Mutating an antibody Fv against an Enterococcus cecorum LSM domain-containing protein

Target sequence: MAGLKLWNYLRENVEVIDTKGRIYRGYVYDFVDEVDNEEEDEINIDLINRKFGAPLEITLYESQIKSIRILK

Starting Fv: VH: QVQLVQSGAEVKKPGASVKVSCKASGYTFTRRSINWVRQAPRQGLEWMGMINRDDGAARYAQKFKDRVTMTRDTSTSTVYMELSSLRSEDTAVYYCARRAVNVPGGYAFAYWGQGTLVTVSS VL: DIVMTQTPLSLSVTPGQPASISCRSSESLGEGGAPTFLYWYLHKPGQPPQLLIYLVSNRASGVPDRFSGSGSGTDFTLKISRVEAEDVGVYYCMQSVMYPITFGGGTKVEIK

Folding the sequences together gives this model.
């Protein structure tokens, strides 16, 4: 597994592509490292649902992320 | 282990109010939202609303907006759902629920309280 | 509100035979490469609901591989390849694309 260093994205607006090609866009409101959740590094995102305008909470683990980039 | 433990069954008369508690443990309480879902005996599951993880703001289904209040006490890790002006159709099992975080799932409700039966009868 | 319509309302199945449950949404649940926030639950009497499938087709932890989900847009299906006695209960689809979160009306599965 490549080291994505997910802590770098805390409090950034991001685009994430998961390993199944799904696209997530939103604000990373939390990072939890593997020691704290006893699993793997995770980010929690307030996903911007452009159709409905309301944030939707999601969680992505590092192994589920193909790529992540900061928007702007 | 994540646990959601609810208050016990209640019997109420029409027009009364009920306040159901949901005590959370096994995770950082302010990191996750809590949702309320009910199930009437011959009806399906129905989402009532949620209380937001960090600020405690609530969001309600329009059907319940005028009669429901959801609050929390971060010092006891407890969420409350109060439903007022009870009617017989409010007889249901009321559940608190929390989403999974170990899957990329949004509101995949993996953790549920044991349920609280509220019976409204004259 | 997004209305979720399930068919059939009930299903009586001989043990070991397959079952198929349909869920239709009043609006498309997916667009533009975004995730499709569609879920399946099993509600057994006396127990809380159990998450079976998240994001259309992904089994939750501990869910047997005889359960599978599929679909896109407005049409979704839950299949049980071989129904067992422990699978009895009411199955619900759910969407979390918009508030309020809504469930289908439920499909009761019984053993014949």
């Amino acid at each position: 597994m490549a080291g994505l260093k997910l802590w770098n994205y805390l409090r950034e607006n991001v685009e994430v592509i998961d390993t199944k090609g799904r696209i997530y866009r939103g604000y990373v409101y939390d990072f939890v490292d593997e020691v704290d959740n006893e699993e793997e590094d995770e980010i929690n995102i307030d996903l911007i649902n452009r159709k409905f305008g309301a944030p939707l909470e999601i969680t992505l683990y590092e192994s589920q992320i193909k790529s992540i980039r900061i928007l702007k | 282990q994540v646990q959601l433990v609810q208050s016990g069954a209640e019997v109420k008369k029409p027009g009364a109010s009920v306040k159901v508690s949901c005590k959370a443990s096994g995770y950082t309480f302010t990191r996750r939202s809590i949702n309320w879902v009910r199930q009437a005996p011959r009806q399906g599951l129905e989402w009532m609303g949620m209380i937001n993880r960090d600020d405690g703001a609530a969001r309600y289904a329009q059907k319940f907006k005028d009669r429901v209040t959801m609050t929390r006490d971060t010092s006891t890790s407890t969420v409350y759902m109060e439903l007022s002006s009870l009617r017989s159709e409010d007889t249901a099992v009321y559940y608190c629920a929390r989403r999974a975080v170990n899957v990329p799932g949004g509101y995949a409700f993996a953790y549920w309280g044991q349920g609280t039966l509220v019976t409204v009868s004259s | 509100d997004i209305v979720m319509t399930q068919t059939p309302l009930s299903l009586s199945v001989t043990p070991g035979q397959p079952a198929s449950i349909s869920c239709r949404s009043s609006e498309s649940l997916g667009e533009g490469g975004a995730p499709t926030f569609l879920y399946w639950y099993l509600h057994k009497p006396g127990q809380p609901p159990q998450l079976l499938i998240y994001l259309v087709s992904n089994r939750a932890s501990g869910v047997p591989d005889r359960f599978s989900g599929s679909g896109s847009g407005t049409d979704f299906t839950l299949k049980i390849s071989r129904v067992e006695a422990e699978d009895v209960g009411v199955y619900y689809c759910m969407q979390s694309v918009m508030y309020p979160i809504t469930f289908g009306g439920g499909t009761k599965v019984e053993i014949k």

The site lay mostly on the target's strands, mixing hydrophobic residues (Tyr24, Tyr29, Leu47, Leu56, Ile58) with acids (Asp30, Glu42, Asp46, Glu57), and included a loop bearing Arg50, Lys51 and Phe52. Binder residues are marked heavy or light, and unmarked residues are the target's. Numbering is sequential along each chain. Every structure and binding outcome here was predicted by computation, not measured.

Step 1. Heavy Arg53Leu/Arg99Gly replaced two arginines, the first grazing Tyr29 and Glu57, the second packing against and hydrogen-bonding to Thr59. The pair was likely a setback from the starting Fv, which remained the working design. No reliable pose emerged, perhaps because the Thr59 bond and two positive charges near an acidic surface were gone.

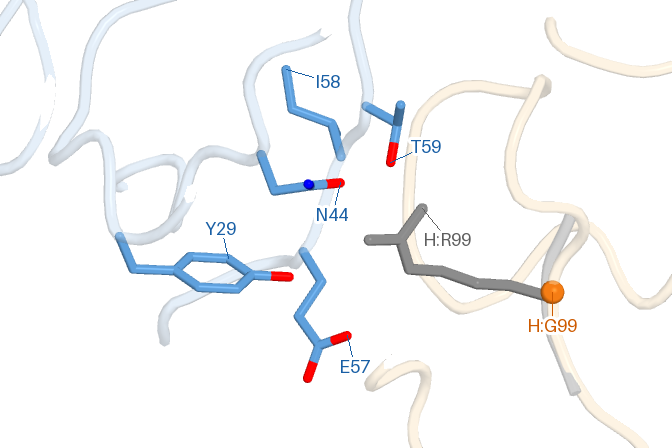
Heavy Arg99Gly overlaid on the earlier pose near Glu57 and Thr59, with the old side chain gray, the new orange and target residues blue. Here and below, any dashes link polar atoms that lie close in one sampled model; the discussion ignores those that don't recur across predictions.

Step 2. Heavy Val101Asp/light Ala34Leu changed residues that only brushed Tyr61 and Ile23, respectively. The predicted hold tightened, and this became the working design. Heavy Asp101 made a backbone hydrogen bond to Tyr61, and light Leu34 lay against Tyr24 and Leu47, plausibly burying more hydrophobic surface. Light Glu31 gained a salt bridge to Arg50 as light Glu27 lost its own to Lys51.

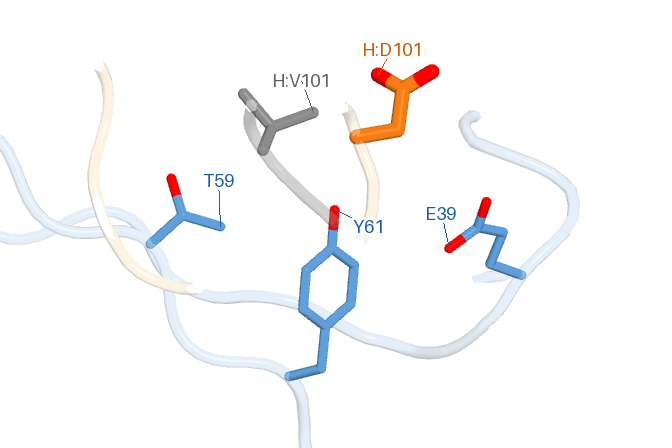
Heavy Val101Asp beside Glu39, Thr59 and Tyr61.

Step 3. Light Gly33Ile/Phe37Tyr altered a glycine bonded backbone to backbone with Ile23 and a ring resting on Leu56 and Ile58. The computed call was greatly weakened binding, with no dependable pose. A β-branched residue may have strained the backbone pairing, or the added hydroxyl may have suited its nonpolar neighbours poorly.

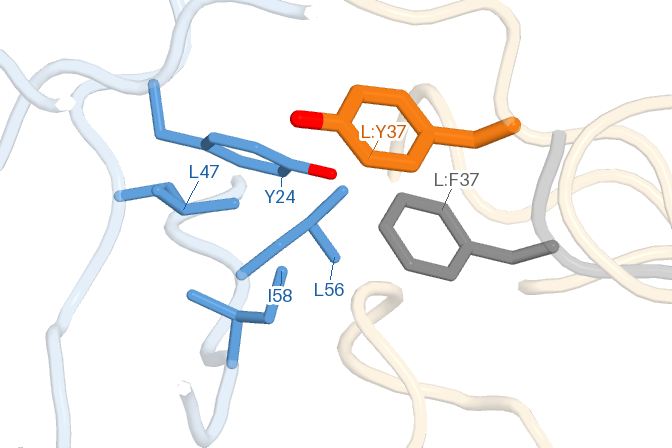
Light Phe37Tyr among Tyr24, Leu47, Leu56 and Ile58.

Step 4. Light Ser28Glu/Pro35Gln/Met98Phe replaced a serine skimming Lys51 and Phe52, a proline against Arg22 and Tyr24, and a methionine on Phe52. The variant was expected to fall far short of the working design. It could not be placed confidently, possibly because two packing contacts were disturbed together.

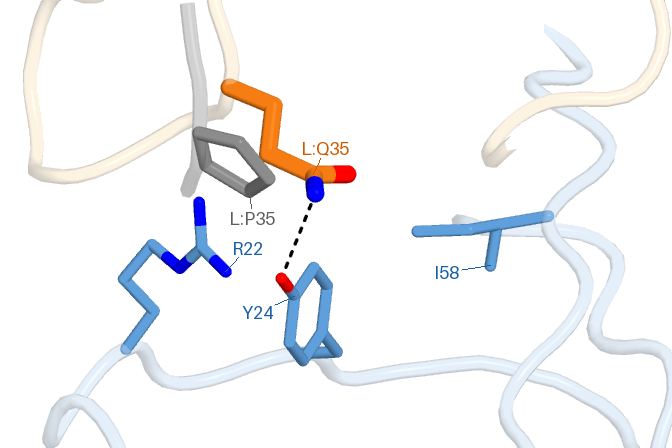
Light Pro35Gln near Arg22, Tyr24 and Ile58.

Step 5. Heavy Arg99Ser/light Glu27Leu exchanged the arginine bonded to Thr59 and a glutamate at the edge of Phe52. Much weaker binding was predicted, and the pose was uncertain. Serine, like glycine in step 1, was probably too short to reach Thr59, although neither mutation was tried alone.

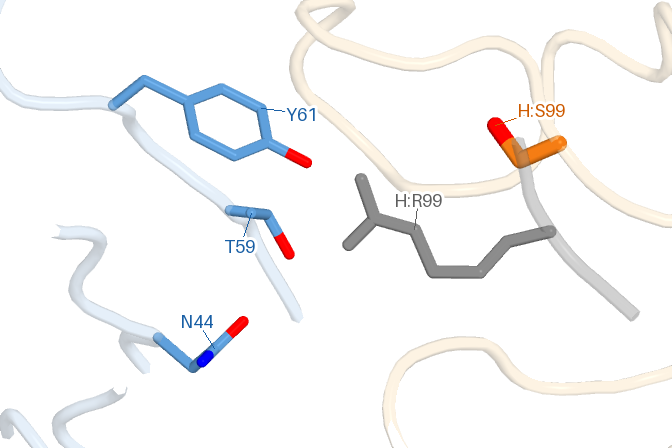
Heavy Arg99Ser with Asn44, Thr59 and Tyr61.

Step 6. Light Leu34Trp/Val97Asp changed the leucine on Tyr24 and Leu47, and a valine that packed against Phe52 while its backbone bonded to Arg50. This was likely a setback. No firm pose resulted; tryptophan may have been too bulky, or aspartate costly to bury against a ring.

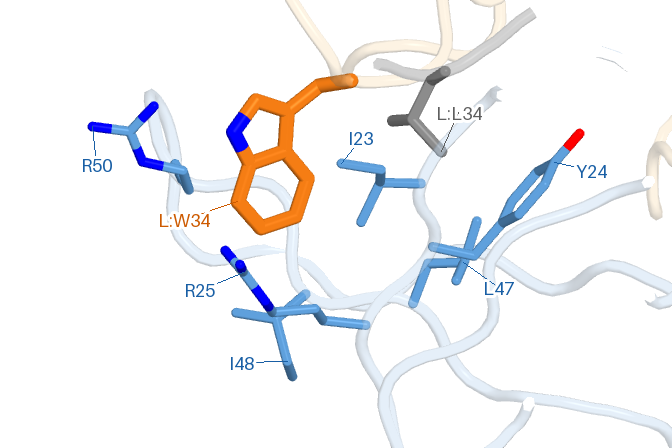
Light Leu34Trp near Ile23, Tyr24 and Leu47.

Step 7. Heavy Val103Ala/light Leu34Phe shortened a valine grazing Thr59 and Tyr61 and again replaced the leucine on Tyr24 and Leu47. The modelled hold was far looser. The new contacts were unresolved, but the result suggested, with step 6, that an aromatic ring fitted poorly at light 34.

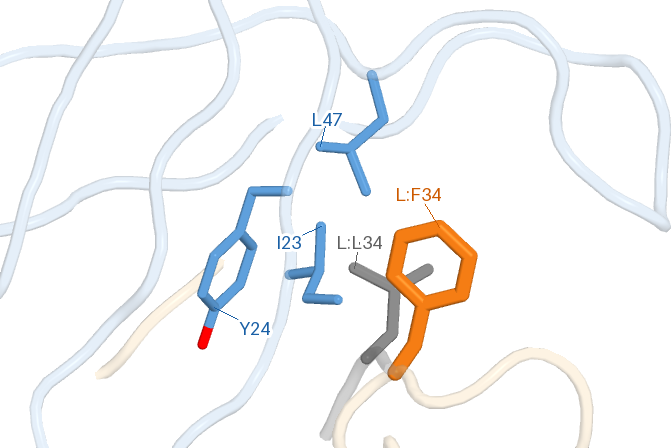
Light Leu34Phe overlaid on the earlier pose beside Ile23, Tyr24 and Leu47.

Step 8. Heavy Asn102Thr/Pro104Gly altered residues in marginal contact, the first with Glu39, Tyr61 and Gln64, the second with Thr59, Leu60 and Gln64. Predicted binding was about unchanged, and the mutations were not kept. Neither new residue engaged firmly, suggesting that these side chains contributed little. Heavy Arg99 traded its Thr59 packing for a salt bridge to Glu57.

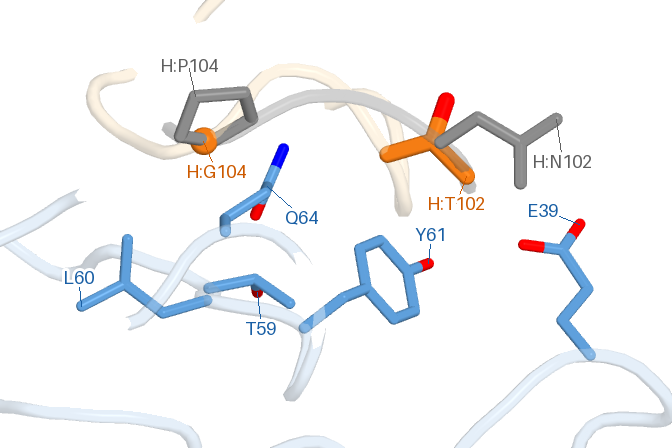
Heavy Asn102Thr/Pro104Gly near Thr59, Leu60, Tyr61 and Gln64.

Step 9. Heavy Ser33Lys/light Glu27Trp/light Gly33Pro replaced residues brushing Glu57 and Phe52, respectively, and the glycine paired with Ile23. The variant was expected to trail the working design, and no pose was trustworthy. Proline, rigid and lacking an amide hydrogen, could have broken the backbone pairing.

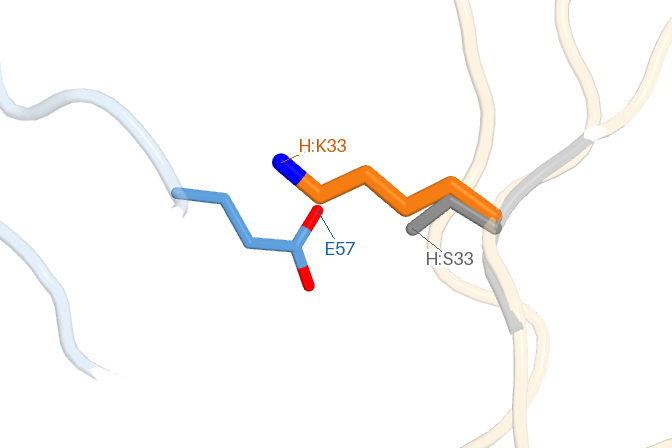
Heavy Ser33Lys overlaid on the earlier pose beside Glu57.

Step 10. Heavy Gly105Asn/light Val97Phe enlarged a glycine skimming Glu57, Ile58 and Thr59, and the valine contacting Arg50 and Phe52. The variant was predicted to show weaker binding than the working design. Its placement was uncertain, and either larger side chain might have crowded a close approach to the target.

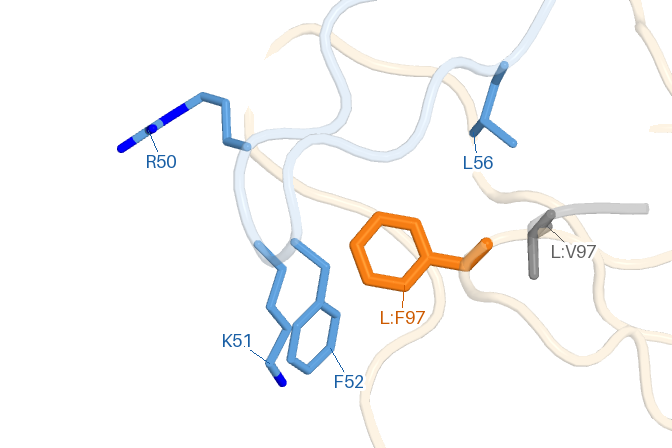
Light Val97Phe with Arg50, Lys51, Phe52 and Leu56.

Step 11. Heavy Arg53Leu/light Ser28Thr changed an arginine by then resting on Tyr29 and a serine just touching Lys51 and Phe52. This was likely a setback, and no convincing pose formed. As in step 1, losing positive charge near the target's acids may have hurt.

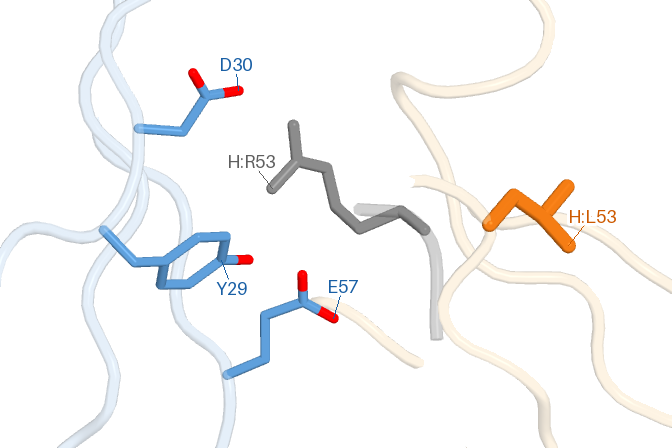
Heavy Arg53Leu overlaid on the earlier pose with Tyr29, Asp30 and Glu57.

Step 12. Light Leu34Thr/Val97Pro replaced the leucine on Tyr24 and Leu47 and the valine at Arg50 and Phe52. The predicted hold loosened greatly, leaving the pose in doubt. Threonine probably covered less hydrophobic surface, and proline may have distorted the backbone that bonded to Arg50.

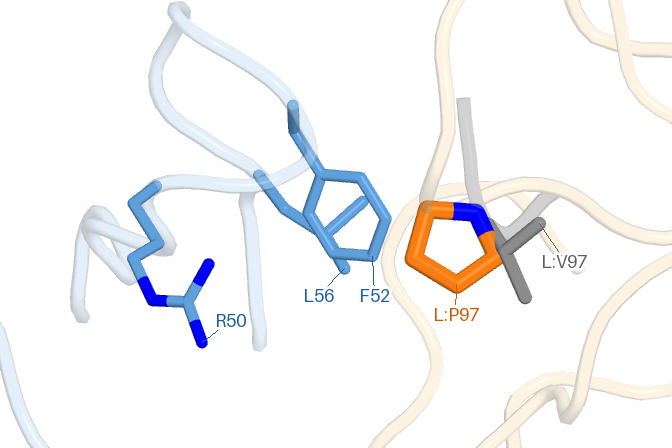
Light Val97Pro near Arg50, Phe52 and Leu56.

Step 13. Heavy Asn52Arg/Val103Pro/Tyr107Asn changed an asparagine without stable contact, a valine grazing Thr59 and Tyr61, and a tyrosine on Leu56. The computed call was improved binding, and all three entered the working design. Heavy Arg52 lay against Tyr29 and formed a salt bridge with Asp46, while heavy Pro103 and Asn107 only brushed Gln64 and Leu56, respectively. Heavy Asp54 replaced heavy Arg53 on Tyr29, and new hydrogen bonds joined heavy Arg32 to Tyr61 and light Ser28 to Lys51. Arginine's ability to engage a ring and an acid together was a plausible cause, though it was not isolated.

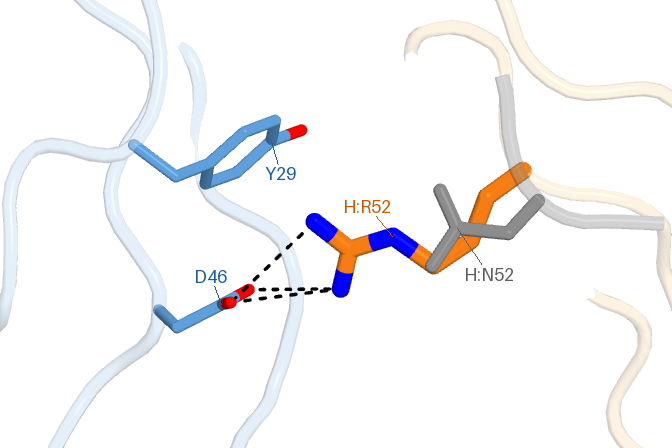
Heavy Asn52Arg with Tyr29 and Asp46.

Step 14. Light Gly33Lys/Val97Ala replaced the glycine paired with Ile23 and the valine at Arg50 and Phe52. The variant was expected to surpass the working design and succeeded it. Light Lys33 kept the backbone bond and added packing against Arg22 and Ile23, while light Ala97 retained both of valine's contacts. Unbranched lysine may have allowed a backbone shape that isoleucine and proline resisted, and alanine apparently sufficed beside Phe52.

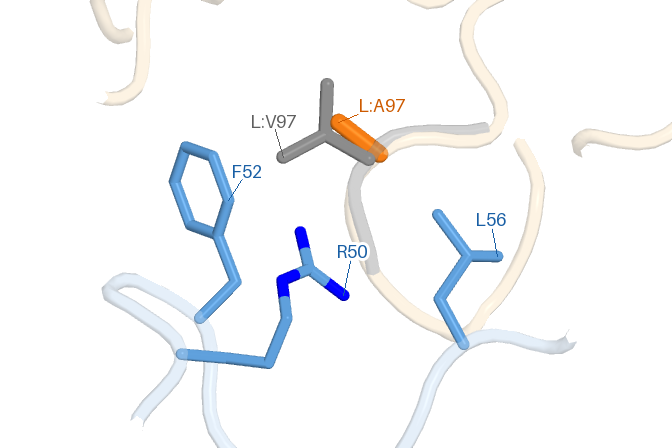
Light Val97Ala beside Arg50, Phe52 and Leu56.

Step 15. Light Gly30Tyr/Glu31Gln altered a glycine whose backbone bonded to Lys51 and a glutamate that bridged to Arg50 and bonded to the Lys51 backbone. Far weaker binding was predicted. All those bonds disappeared: light Tyr30 merely grazed Lys51, and light Gln31 settled on Phe52. Lost charge, added bulk or both probably loosened the grip on this basic loop.

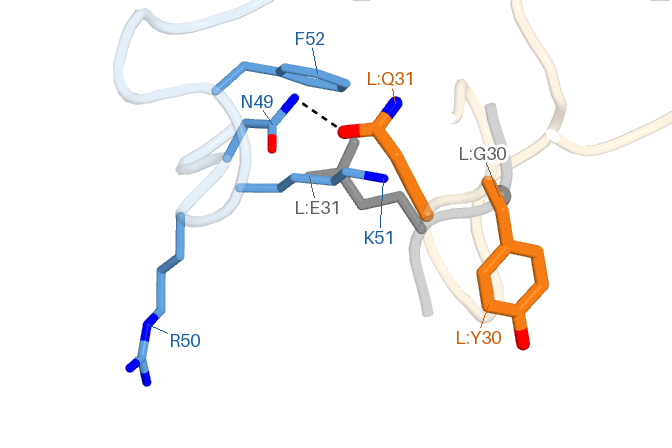
Light Gly30Tyr/Glu31Gln near Arg50, Lys51 and Phe52.

Step 16. Heavy Thr28Tyr/Ser33Lys replaced a threonine brushing Asp36 and a serine hydrogen-bonded to Glu57. The pair was likely a setback and was dropped. Yet heavy Tyr28 packed against Asp36, heavy Lys33 formed a salt bridge with Glu57, and further contacts appeared elsewhere, so the contacts did not explain the result.

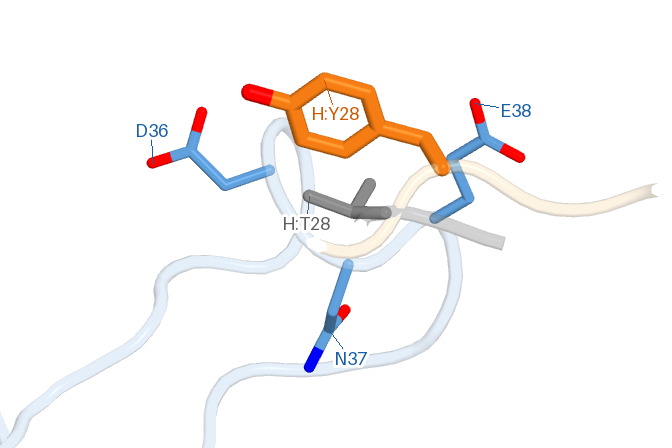
Heavy Thr28Tyr near Asp36, Asn37 and Glu38, with the old binder overlaid on the new pose.

Step 17. Light Gly30Val/Ile101Phe changed the glycine bonded to Lys51 and an isoleucine with no lasting target contact. The modelled hold tightened, and both mutations were kept. Light Val30 preserved the backbone bond, and light Phe101 reached Leu56. The extra hydrophobic packing may have helped, though the two effects were not separated.

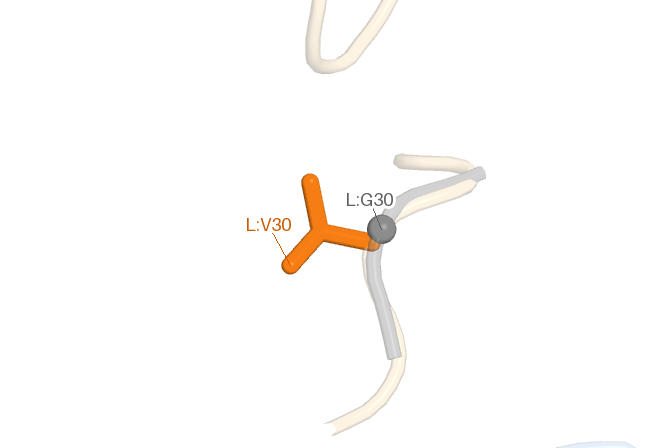
Light Gly30Val, with no target residue close enough to draw.

The best design combined steps 2, 13, 14 and 17. It was predicted to bind far better than the starting Fv, with a confidently modelled interface.

Final Fv: VH: QVQLVQSGAEVKKPGASVKVSCKASGYTFTRRSINWVRQAPRQGLEWMGMIRRDDGAARYAQKFKDRVTMTRDTSTSTVYMELSSLRSEDTAVYYCARRADNPPGGNAFAYWGQGTLVTVSS VL: DIVMTQTPLSLSVTPGQPASISCRSSESLVEGKLPTFLYWYLHKPGQPPQLLIYLVSNRASGVPDRFSGSGSGTDFTLKISRVEAEDVGVYYCMQSAMYPFTFGGGTKVEIK

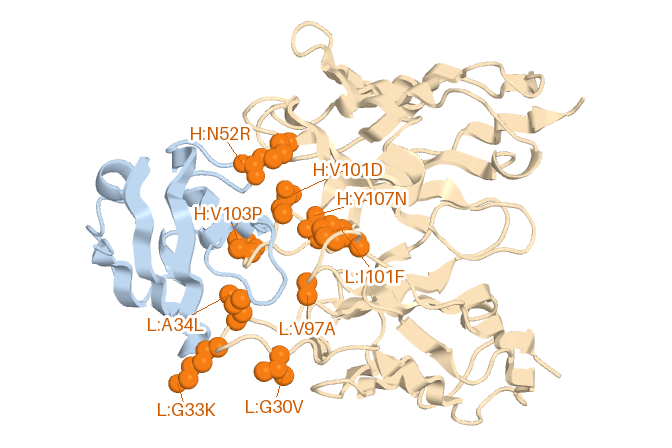
The final complex, with the target pale blue, the binder pale orange and side chains that differ from the start as orange spheres.

On the heavy chain, the predictions favored arginines facing the target's acids: heavy Arg31 and Arg32 at Glu42, heavy Arg52 at Asp46 and Tyr29, and heavy Arg53 at Asp30. Hydrogen bonds from heavy Ser33, Arg99, Asp101 and Gly105 held the strand running from Glu57 to Tyr61.

On the light chain, they favored an acid at light 31 for Arg50, leucine at light 34 for Tyr24 and Leu47, and a small nonpolar residue at light 97 beside Phe52. Light Pro35 and Met98 added packing, and aromatic rings at light 37, 99 and 101 gathered around Leu56. Light Val30 and Lys33 left the backbone bonds to Lys51 and Ile23 intact.

The predictions disfavored removing heavy Arg53 or Arg99, lysine at heavy 33, isoleucine or proline at light 33, aromatics or threonine at light 34, aspartate, phenylalanine or proline at light 97, and neutralizing light Glu31. Every step combined mutations, so these single-position preferences remained inferences.